The target is an AbrB/MazE/SpoVT family DNA-binding domain-containing protein from Oceanobacillus. The site of interest is built mostly from strands and loops, with a small contribution from a helix. The binder is a nanobody, numbered sequentially along its chain.

Target sequence: MKCETITLPNKRDQLTNTGIICKLNKRMTITIPKKIRKRLSLMAGDEVAISMIAKSNELIIRKVIEDTLDNKMIINEKGAIRIPIELRRFLSLENGDLFLLNLKDHGPFISLKKLSK

Starting nanobody: QVQLVESGGGVVQTGDSLMLSCTVSGHIPSTNYVGWFRQTPRKQREFVAAIKWSDGSTIYGNSVKGRFTVSRDNAKNMVYLRMNSLKPEDTAVYFCAVDENQEDGDDTTIEFAYWGQGTQVTVSS

Predicted starting complex, target first:
């Protein structure tokens, strides 16, 4: 049995600023832009894992390749991902909330950092 | 084509205030945002603030909320960043940016595409 669960980001996270801000809509979904989906090979119907870094108001999204205990969501036909209710409650998310989209570790992870009004 | 010129940078002391200006030449569509980003030598570029051209609604990065205020003057094609209670960690090159006009009304993303050359702000302790 091989375990590939380790490889967590470390003391110094590598973030790539994309200059993209995403908006949470009334259905509590966020759409990942097409150019980001192409870069990460994300397709409609793919599973993504969503986790949270509460200290930084940050959601981490990655493609599911193996079993995980993280919340799993499906990318819909428009490239949108619904945010799980527990994460919405922890971050007090509302329709219209904005997130700065960055790529972590040269692109295998999407970082969505909640912005303030 | 859009051109952006930042001004107002300088050297100040901790606790001081400073105002940056961004002059935007060219047409800014009403649905667009003008934003401020900052870059330090050791860290990736950080989002600071943005303002929607049409209605003046604002967005702030968490590290600057409560201390910085973004505003605009549509008649002068200018956007401002007022920085109060400055800290050494605010030291950076500040860039003005405008997002790319989105085709056909999809407002789910804001993609900043046009950038100025930047203005240096240095906050001494």
């Amino acid at each position: 049995m091989k375990c590939e669960t380790i490889t967590l980001p470390n003391k110094r996270d590598q973030l790539t600023n994309t200059g993209i801000i995403c908006k949470l809509n009334k259905r509590m979904t966020i759409t990942i832009p097409k150019k980001i989906r192409k870069r990460l090979s994300l397709m409609a119907g793919d599973e993504v894992a969503i986790s949270m870094i509460a200290k930084s108001n940050e959601l981490i999204i990655r493609k599911v390749i193996e079993d995980t205990l993280d919340n799993k969501m499906i990318i819909n036909e428009k490239g949108a991902i619904r945010i799980p209710i527990e994460l919405r409650r922890f971050l007090s998310l509302e329709n219209g909330d904005l997130f700065l989209l960055n790529l972590k570790d040269h692109g295998p992870f999407i970082s969505l950092k909640k912005l303030s009004k | 084509q859009v051109q952006l010129v930042e001004s107002g940078g300088g050297v100040v002391q901790t606790g001081d205030s400073l105002m940056l200006s961004c002059t935007v030449s060219g047409h800014i569509p009403s649905t667009n945002y003008v934003g401020w980003f900052r870059q330090t030598p050791r860290k990736q570029r950080e989002f600071v603030a943005a303002i929607k051209w049409s209605d003046g609604s604002t967005i702030y990065g968490n590290s600057v909320k409560g201390r910085f205020t973004v505003s605009r003057d549509n008649a002068k094609n200018m956007v401002y960043l007022r920085m109060n209670s400055l800290k050494p960690e605010d030291t950076a090159v500040y860039f003005c940016a405008v997002d790319e006009n989105q085709e056909d009304g999809d407002d789910t993303t804001i993609e900043f595409a046009y950038w100025g050359q930047g203005t240096q702000v240095t906050v001494s302790s």

At the outset, the binder's CDR3 runs along target residues G19 to K23 and reaches P33 and K35. Its framework and CDR2 meet target L15, N17, I21, L98, L100 and the tail from K114 to K117. Every structure and binding effect described here is computed, and nothing has been measured. Each round alters the working design, the best so far, which is initially the starting nanobody.

## Round 1: positions 107 and 110

The substitutions are D to S at position 107 and I to V at position 110, both in CDR3, and the design ranks worse. Binder D107 only grazes target K23, whereas I110 pairs its backbone with target I21 and rests against that side chain. The variant has no reliable pose, so neither the lost charge nor the smaller side chain can be singled out.

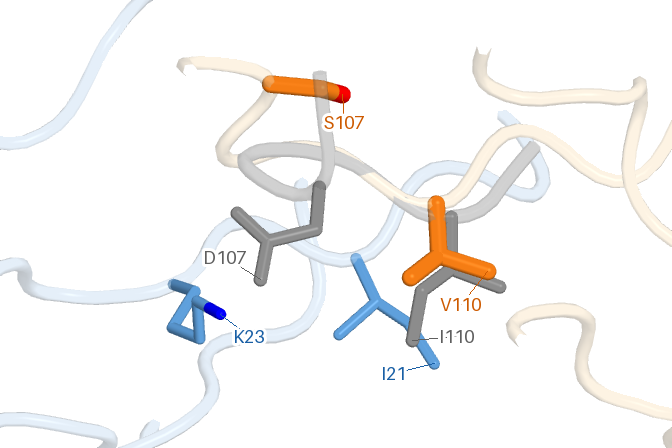
I to V at 110 and D to S at 107 near target I21 and K23, with old side chains gray, new ones orange and target residues blue. These views use one predicted model apiece and draw its polar contacts as dashes; only those that persist from model to model count as bonds in the text.

## Round 2: positions 108 and 110

T to V at position 108, together with I to L at position 110, is disfavored by the calculation. The original residues form backbone hydrogen bonds with target K23 and I21, much as neighboring strands do. Leucine favors strand geometry less than isoleucine, and valine lacks threonine's hydroxyl. Either might matter, but the variant cannot be placed with confidence.

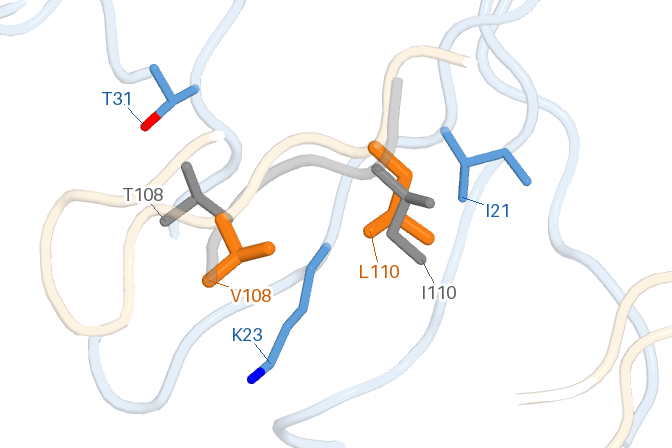
I to L at 110 and T to V at 108, with target I21, K23 and T31.

## Round 3: position 111

With E to D at position 111, the modelled interaction gets much stronger. Both residues lie against target I20 and form a salt bridge with K35. Aspartate is one methylene shorter and may hold that bridge with less flexibility, though the contacts alone do not explain so large a gain.

Elsewhere, binder R45 and N62 gain hydrogen bonds to the backbones of target N17 and S116, while binder Y60 loses its bond to S116. D111 enters the working design.

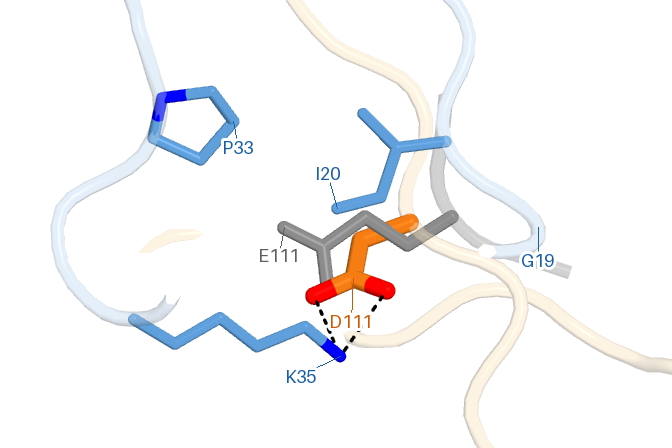
E to D at 111, with target G19, I20, P33 and K35.

## Round 4: positions 100 and 112

E to L at position 100 and F to W at position 112 give a design that ranks better. Neither residue at binder position 100 has a lasting target contact. At 112, both rings lie against target G19, whose lack of a side chain leaves room for them. The backbone-to-backbone bond of F112 gives way to a hydrogen bond from W112 to the G19 backbone, plausibly through the indole NH.

Binder Q44 also shifts its packing from target L15 to N17. Both substitutions are carried forward and share the credit.

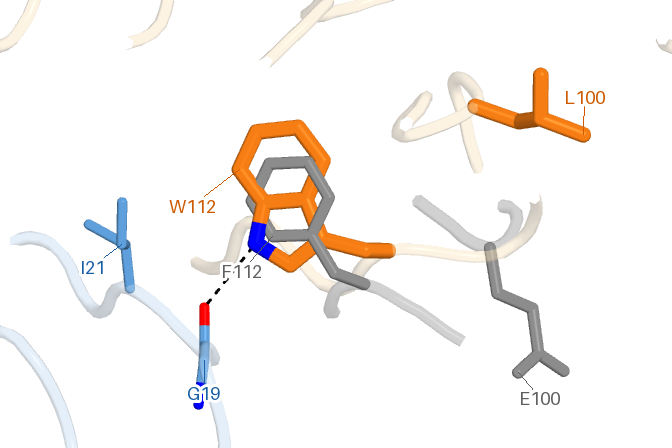
F to W at 112 and E to L at 100, with target G19 and I21.

## Round 5: positions 107 and 111

Combining D to I at position 107 with D to N at position 111 makes the modelled interaction much weaker. Asparagine is about the size of aspartate but cannot form its salt bridge with target K35, and isoleucine removes another negative charge near K23. Lost attraction is a reasonable guess, although no dependable pose emerges to check it.

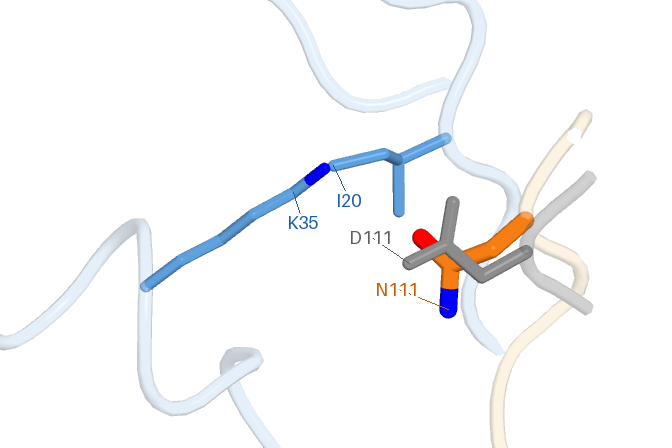
D to N at 111, with target I20 and K35.

## Round 6: positions 108 and 110

Here the substitutions are T to Y at position 108 and I to Y at position 110, and the calculation strongly disfavors them. Large rings replace the compact residues that pair with target K23 and I21. They may crowd this close backbone approach, but the variant's placement is too uncertain to show a clash.

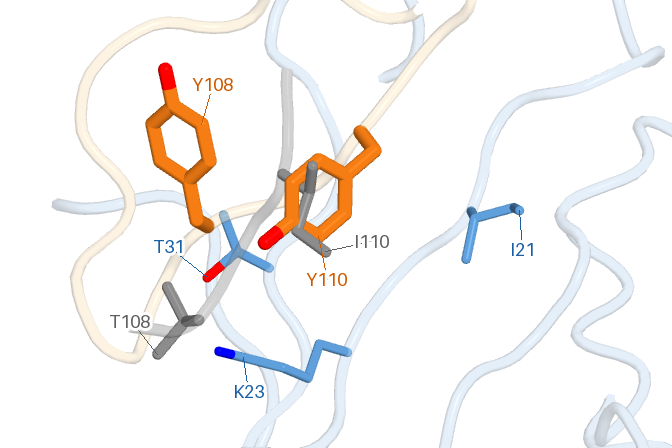
I to Y at 110 and T to Y at 108, with target I21, K23 and T31.

## Round 7: positions 111 and 112

D to E at position 111 and W to F at position 112 restore the starting residues, and the design ranks far worse. E111 still reaches target I20 and K35. F112 regains its backbone bond to G19 but lacks the packing of W112, and binder Q44 loses hydrogen bonds to target L15 and N17. The binder's L100 remains, so it evidently cannot sustain the earlier gains alone.

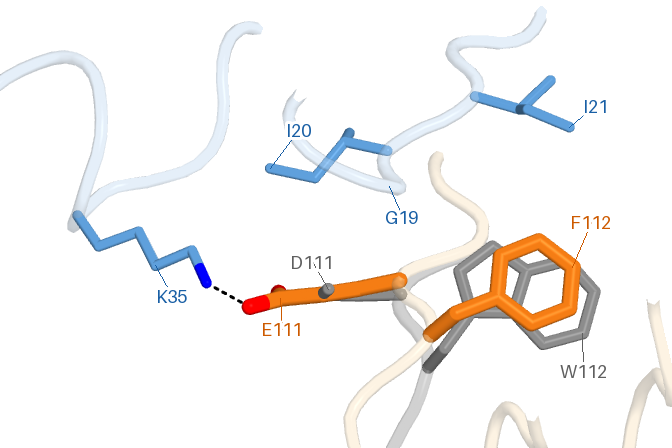
D to E at 111 and W to F at 112, with target G19, I20, I21 and K35.

## Round 8: positions 102 and 111

Q to P at position 102, paired with D to Y at position 111, is heavily disfavored. Position 102 makes no persistent target contact before or after. Y111 stays against target I20 and reaches P33, but gives up the K35 salt bridge. The pose moves, and binder Q44 loses contacts with target T16 and N17. Extra nonpolar contact seems a poor trade for the charge, though proline may also contribute.

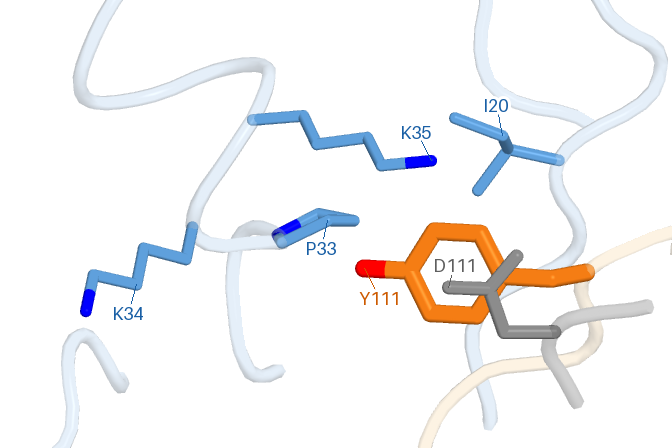
D to Y at 111, with target I20, P33, K34 and K35.

## Round 9: position 107

The sole substitution is D to T at position 107, and the modelled interaction weakens sharply. Both residues merely brush target K23, so the contacts do not account for the drop. Aspartate may attract the lysine at a distance or help shape CDR3. A residue at the edge of an interface can still matter.

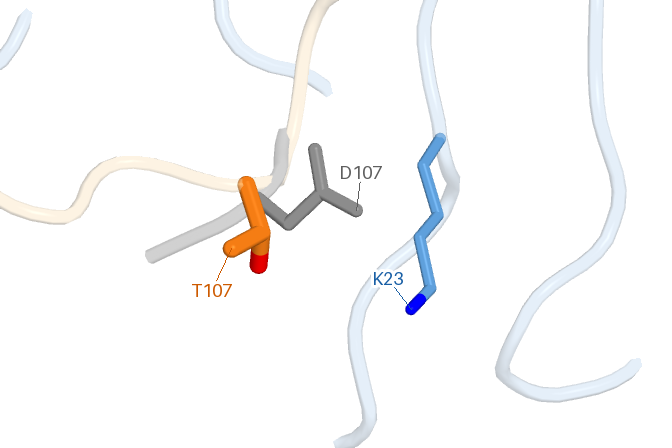
D to T at 107, with target K23.

## Round 10: positions 59 and 107

I to F at position 59, in CDR2, and D to W at position 107 rank far worse together. F59 keeps the contact with target L98 and extends to L115 and K117, while W107, like aspartate, hardly meets K23. The binder shifts, gaining contacts through Y33 and Y60 but losing Q44's hold on target L15, T16 and N17. Given round 9, losing D107 could be enough to explain the result.

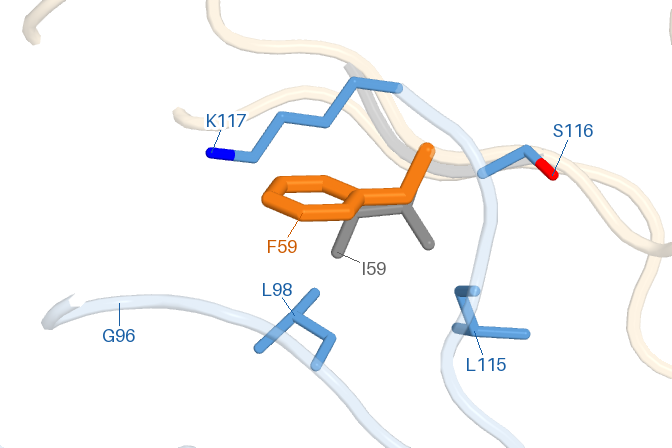
I to F at 59, with the old binder laid onto the new pose, near target L98, L115, S116 and K117.

## Round 11: positions 108 and 111

The calculation strongly disfavors T to I at position 108 combined with D to P at position 111. T108 bonds to the backbone of target K23, and D111 pairs with K35. Isoleucine removes a hydroxyl, while proline removes the charge and constrains the backbone. With no trustworthy pose, their effects cannot be separated.

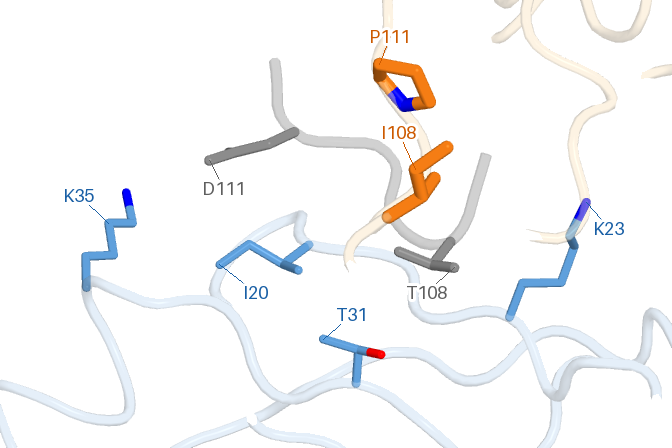
T to I at 108 and D to P at 111, with target I20, K23, T31 and K35.

## Round 12: positions 107 and 109

After D to Y at position 107 and T to I at position 109, the design ranks much worse. Y107 loses even the faint contact with target K23. I109 keeps threonine's contact with target P33 and adds T31, while binder Q44 stops resting against target N17. Either the missing charge or the larger, nonpolar residue at 109 could be responsible.

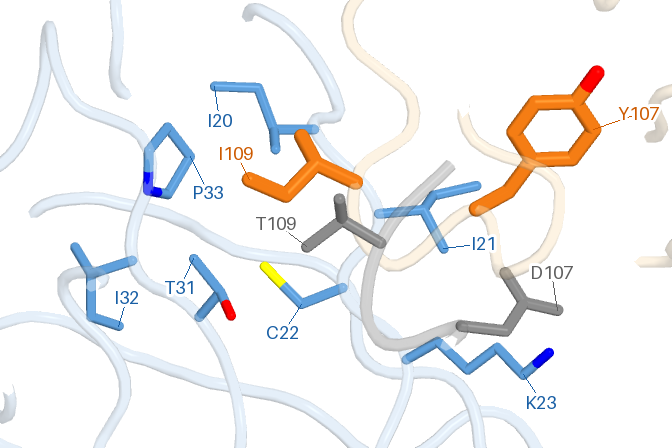
T to I at 109 and D to Y at 107, with target C22, K23, T31 and P33.

## Round 13: positions 109 and 111

T to Q at position 109 and D to Y at position 111 leave the modelled interaction far weaker. Q109 reaches beyond target P33 to C22 and T31, hydrogen bonding to the T31 backbone. Y111 retains I20 but loses the K35 salt bridge. The pose shifts, and binder Q44 and R45 lose bonds to target L15 and N17. The new contacts apparently fail to offset these losses.

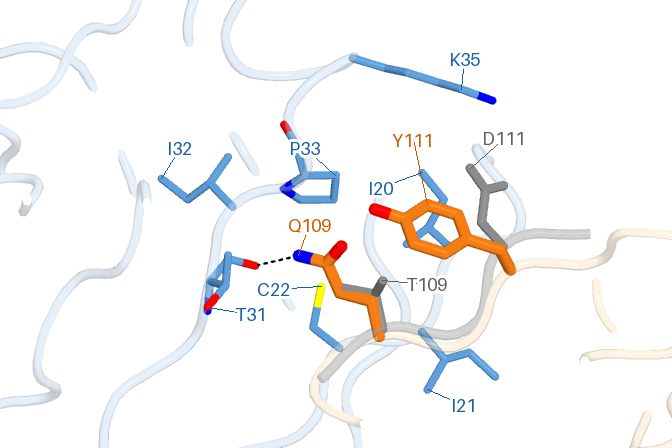
T to Q at 109 and D to Y at 111, with target I20, C22, T31, P33 and K35.

## Round 14: position 109

On its own, T to L at position 109 is strongly disfavored. Leucine keeps the contact with target P33 and adds C22, so the contacts offer no clear explanation. Threonine is small, carries a hydroxyl and branches at its beta carbon, a combination that may suit this extended stretch better than added hydrophobic bulk.

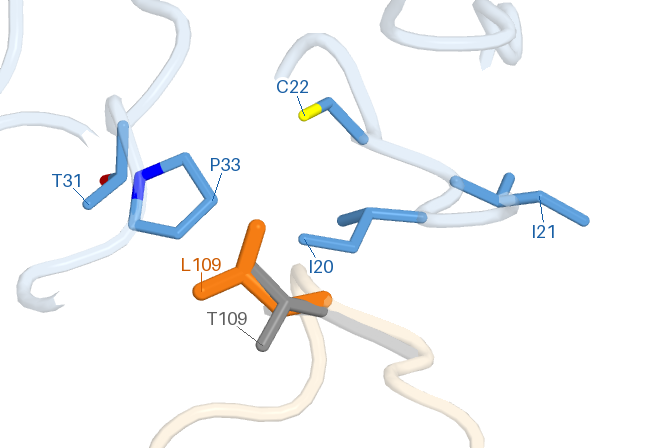
T to L at 109, with the old binder laid onto the new pose, near target C22, T31 and P33.

## Round 15: positions 59 and 111

With I to V at position 59 and D to R at position 111, the design ranks far worse. V59 touches target L115 as well as L98. Binder Y33 and Y60 gain contacts, while N62 loses bonds to the target's tail. R111 scarcely reaches target I20 and puts a positive charge where aspartate paired with K35. That reversal is the likelier cause, though it is not tested alone.

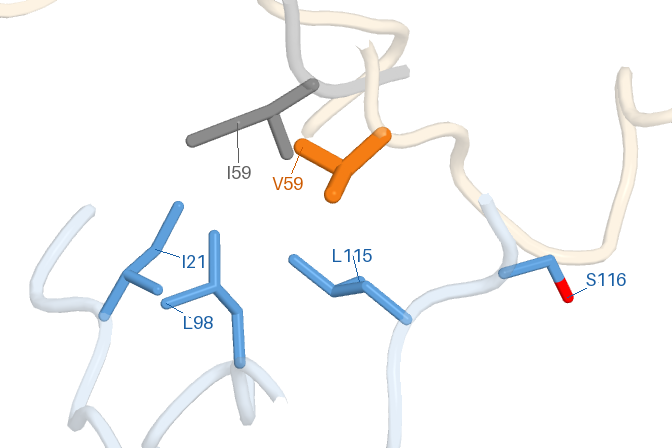
I to V at 59, with target I21, L98, L115 and S116.

## Round 16: positions 108 and 111

T to K at position 108 and D to G at position 111 make the modelled interaction much weaker. Lysine brings positive charge to the position that pairs with target K23, and glycine removes the side chain serving I20 and K35. Both could be poor matches for these lysines, but the variant's binding arrangement is unresolved.

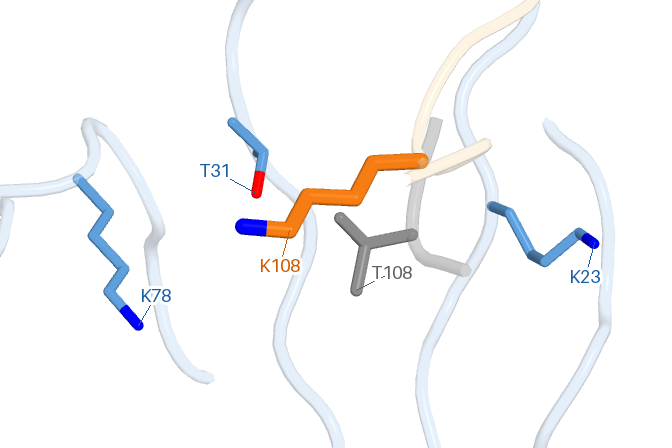
T to K at 108, with target K23, T31 and K78.

## Round 17: positions 109 and 110

The pair T to A at position 109 and I to L at position 110 is heavily disfavored. A109 only skims target P33, against which threonine rested, while L110 preserves both the backbone bond and the packing with I21. Binder N62 loses its hydrogen bonds to target K114 and S116, although Y60 gains one to S116. Alanine may be too small, but leucine also features in round 2 and cannot be cleared.

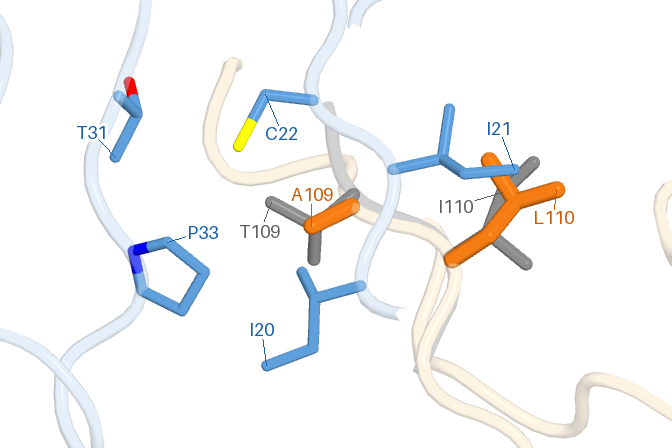
T to A at 109 and I to L at 110, with target I21, C22, T31 and P33.

## Round 18: positions 59 and 101

I to N at position 59 and N to P at position 101 are favored by the calculation. N59 keeps the contact with target L98 and adds L115. Position 101 has no stable target contact either way, though proline may stiffen CDR3. Binder Y33 now meets target L98, and Y60 bonds to S116 and lies against K117. Meanwhile, binder N62 loses bonds to the tail's backbone, and W112 loses its packing against target G19.

Similar gains appear in rounds 10 and 15, so they may not be specific to asparagine. Both substitutions are kept, and neither can be credited alone.

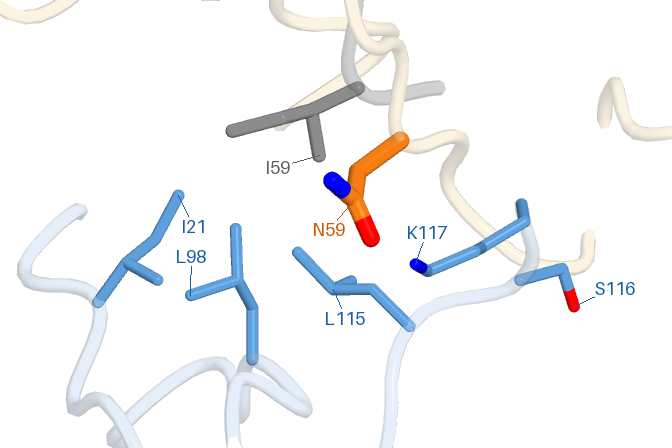
I to N at 59, with target I21, L98, L115, S116 and K117.

## What the target wants

The design from round 18 is the best overall. It carries N59, L100, P101, D111 and W112, ranks far better than the start, and has a confidently predicted interface.

Final nanobody: QVQLVESGGGVVQTGDSLMLSCTVSGHIPSTNYVGWFRQTPRKQREFVAAIKWSDGSTNYGNSVKGRFTVSRDNAKNMVYLRMNSLKPEDTAVYFCAVDLPQEDGDDTTIDWAYWGQGTQVTVSS

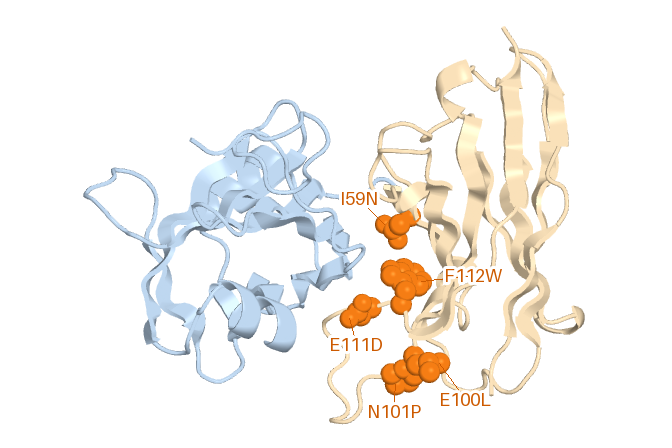
The whole final complex, with the target pale blue, the binder pale orange and side chains that differ from the start as orange spheres.

The predictions favor a CDR3 that pairs its backbone with target I21 and K23, using compact, beta-branched residues at binder positions 108 to 110: threonine, threonine and isoleucine. The evidence is most direct at 109, since 108 and 110 change only alongside other substitutions. The clearest preference is for a short acidic side chain at 111, facing target K35. Aspartate is also favored at 107, near K23, and tryptophan at 112 belongs to a favored pair and hydrogen bonds to target G19.

Beyond CDR3, binder F47 supplies an aromatic ring to target I21, L100 and L115, while Y33 and N59 meet L98. Binder Q44 and R45 bond to the target loop from L15 to N17, and Y60, N62 and K65 hold S116 and K117. Of these positions, only 59 is varied, and it accommodates a small polar residue in the company of P101.

The predictions argue against removing either aspartate, lengthening or reversing the charge at 111, and adding bulk at 108 to 110, even when a larger side chain touches more of the target.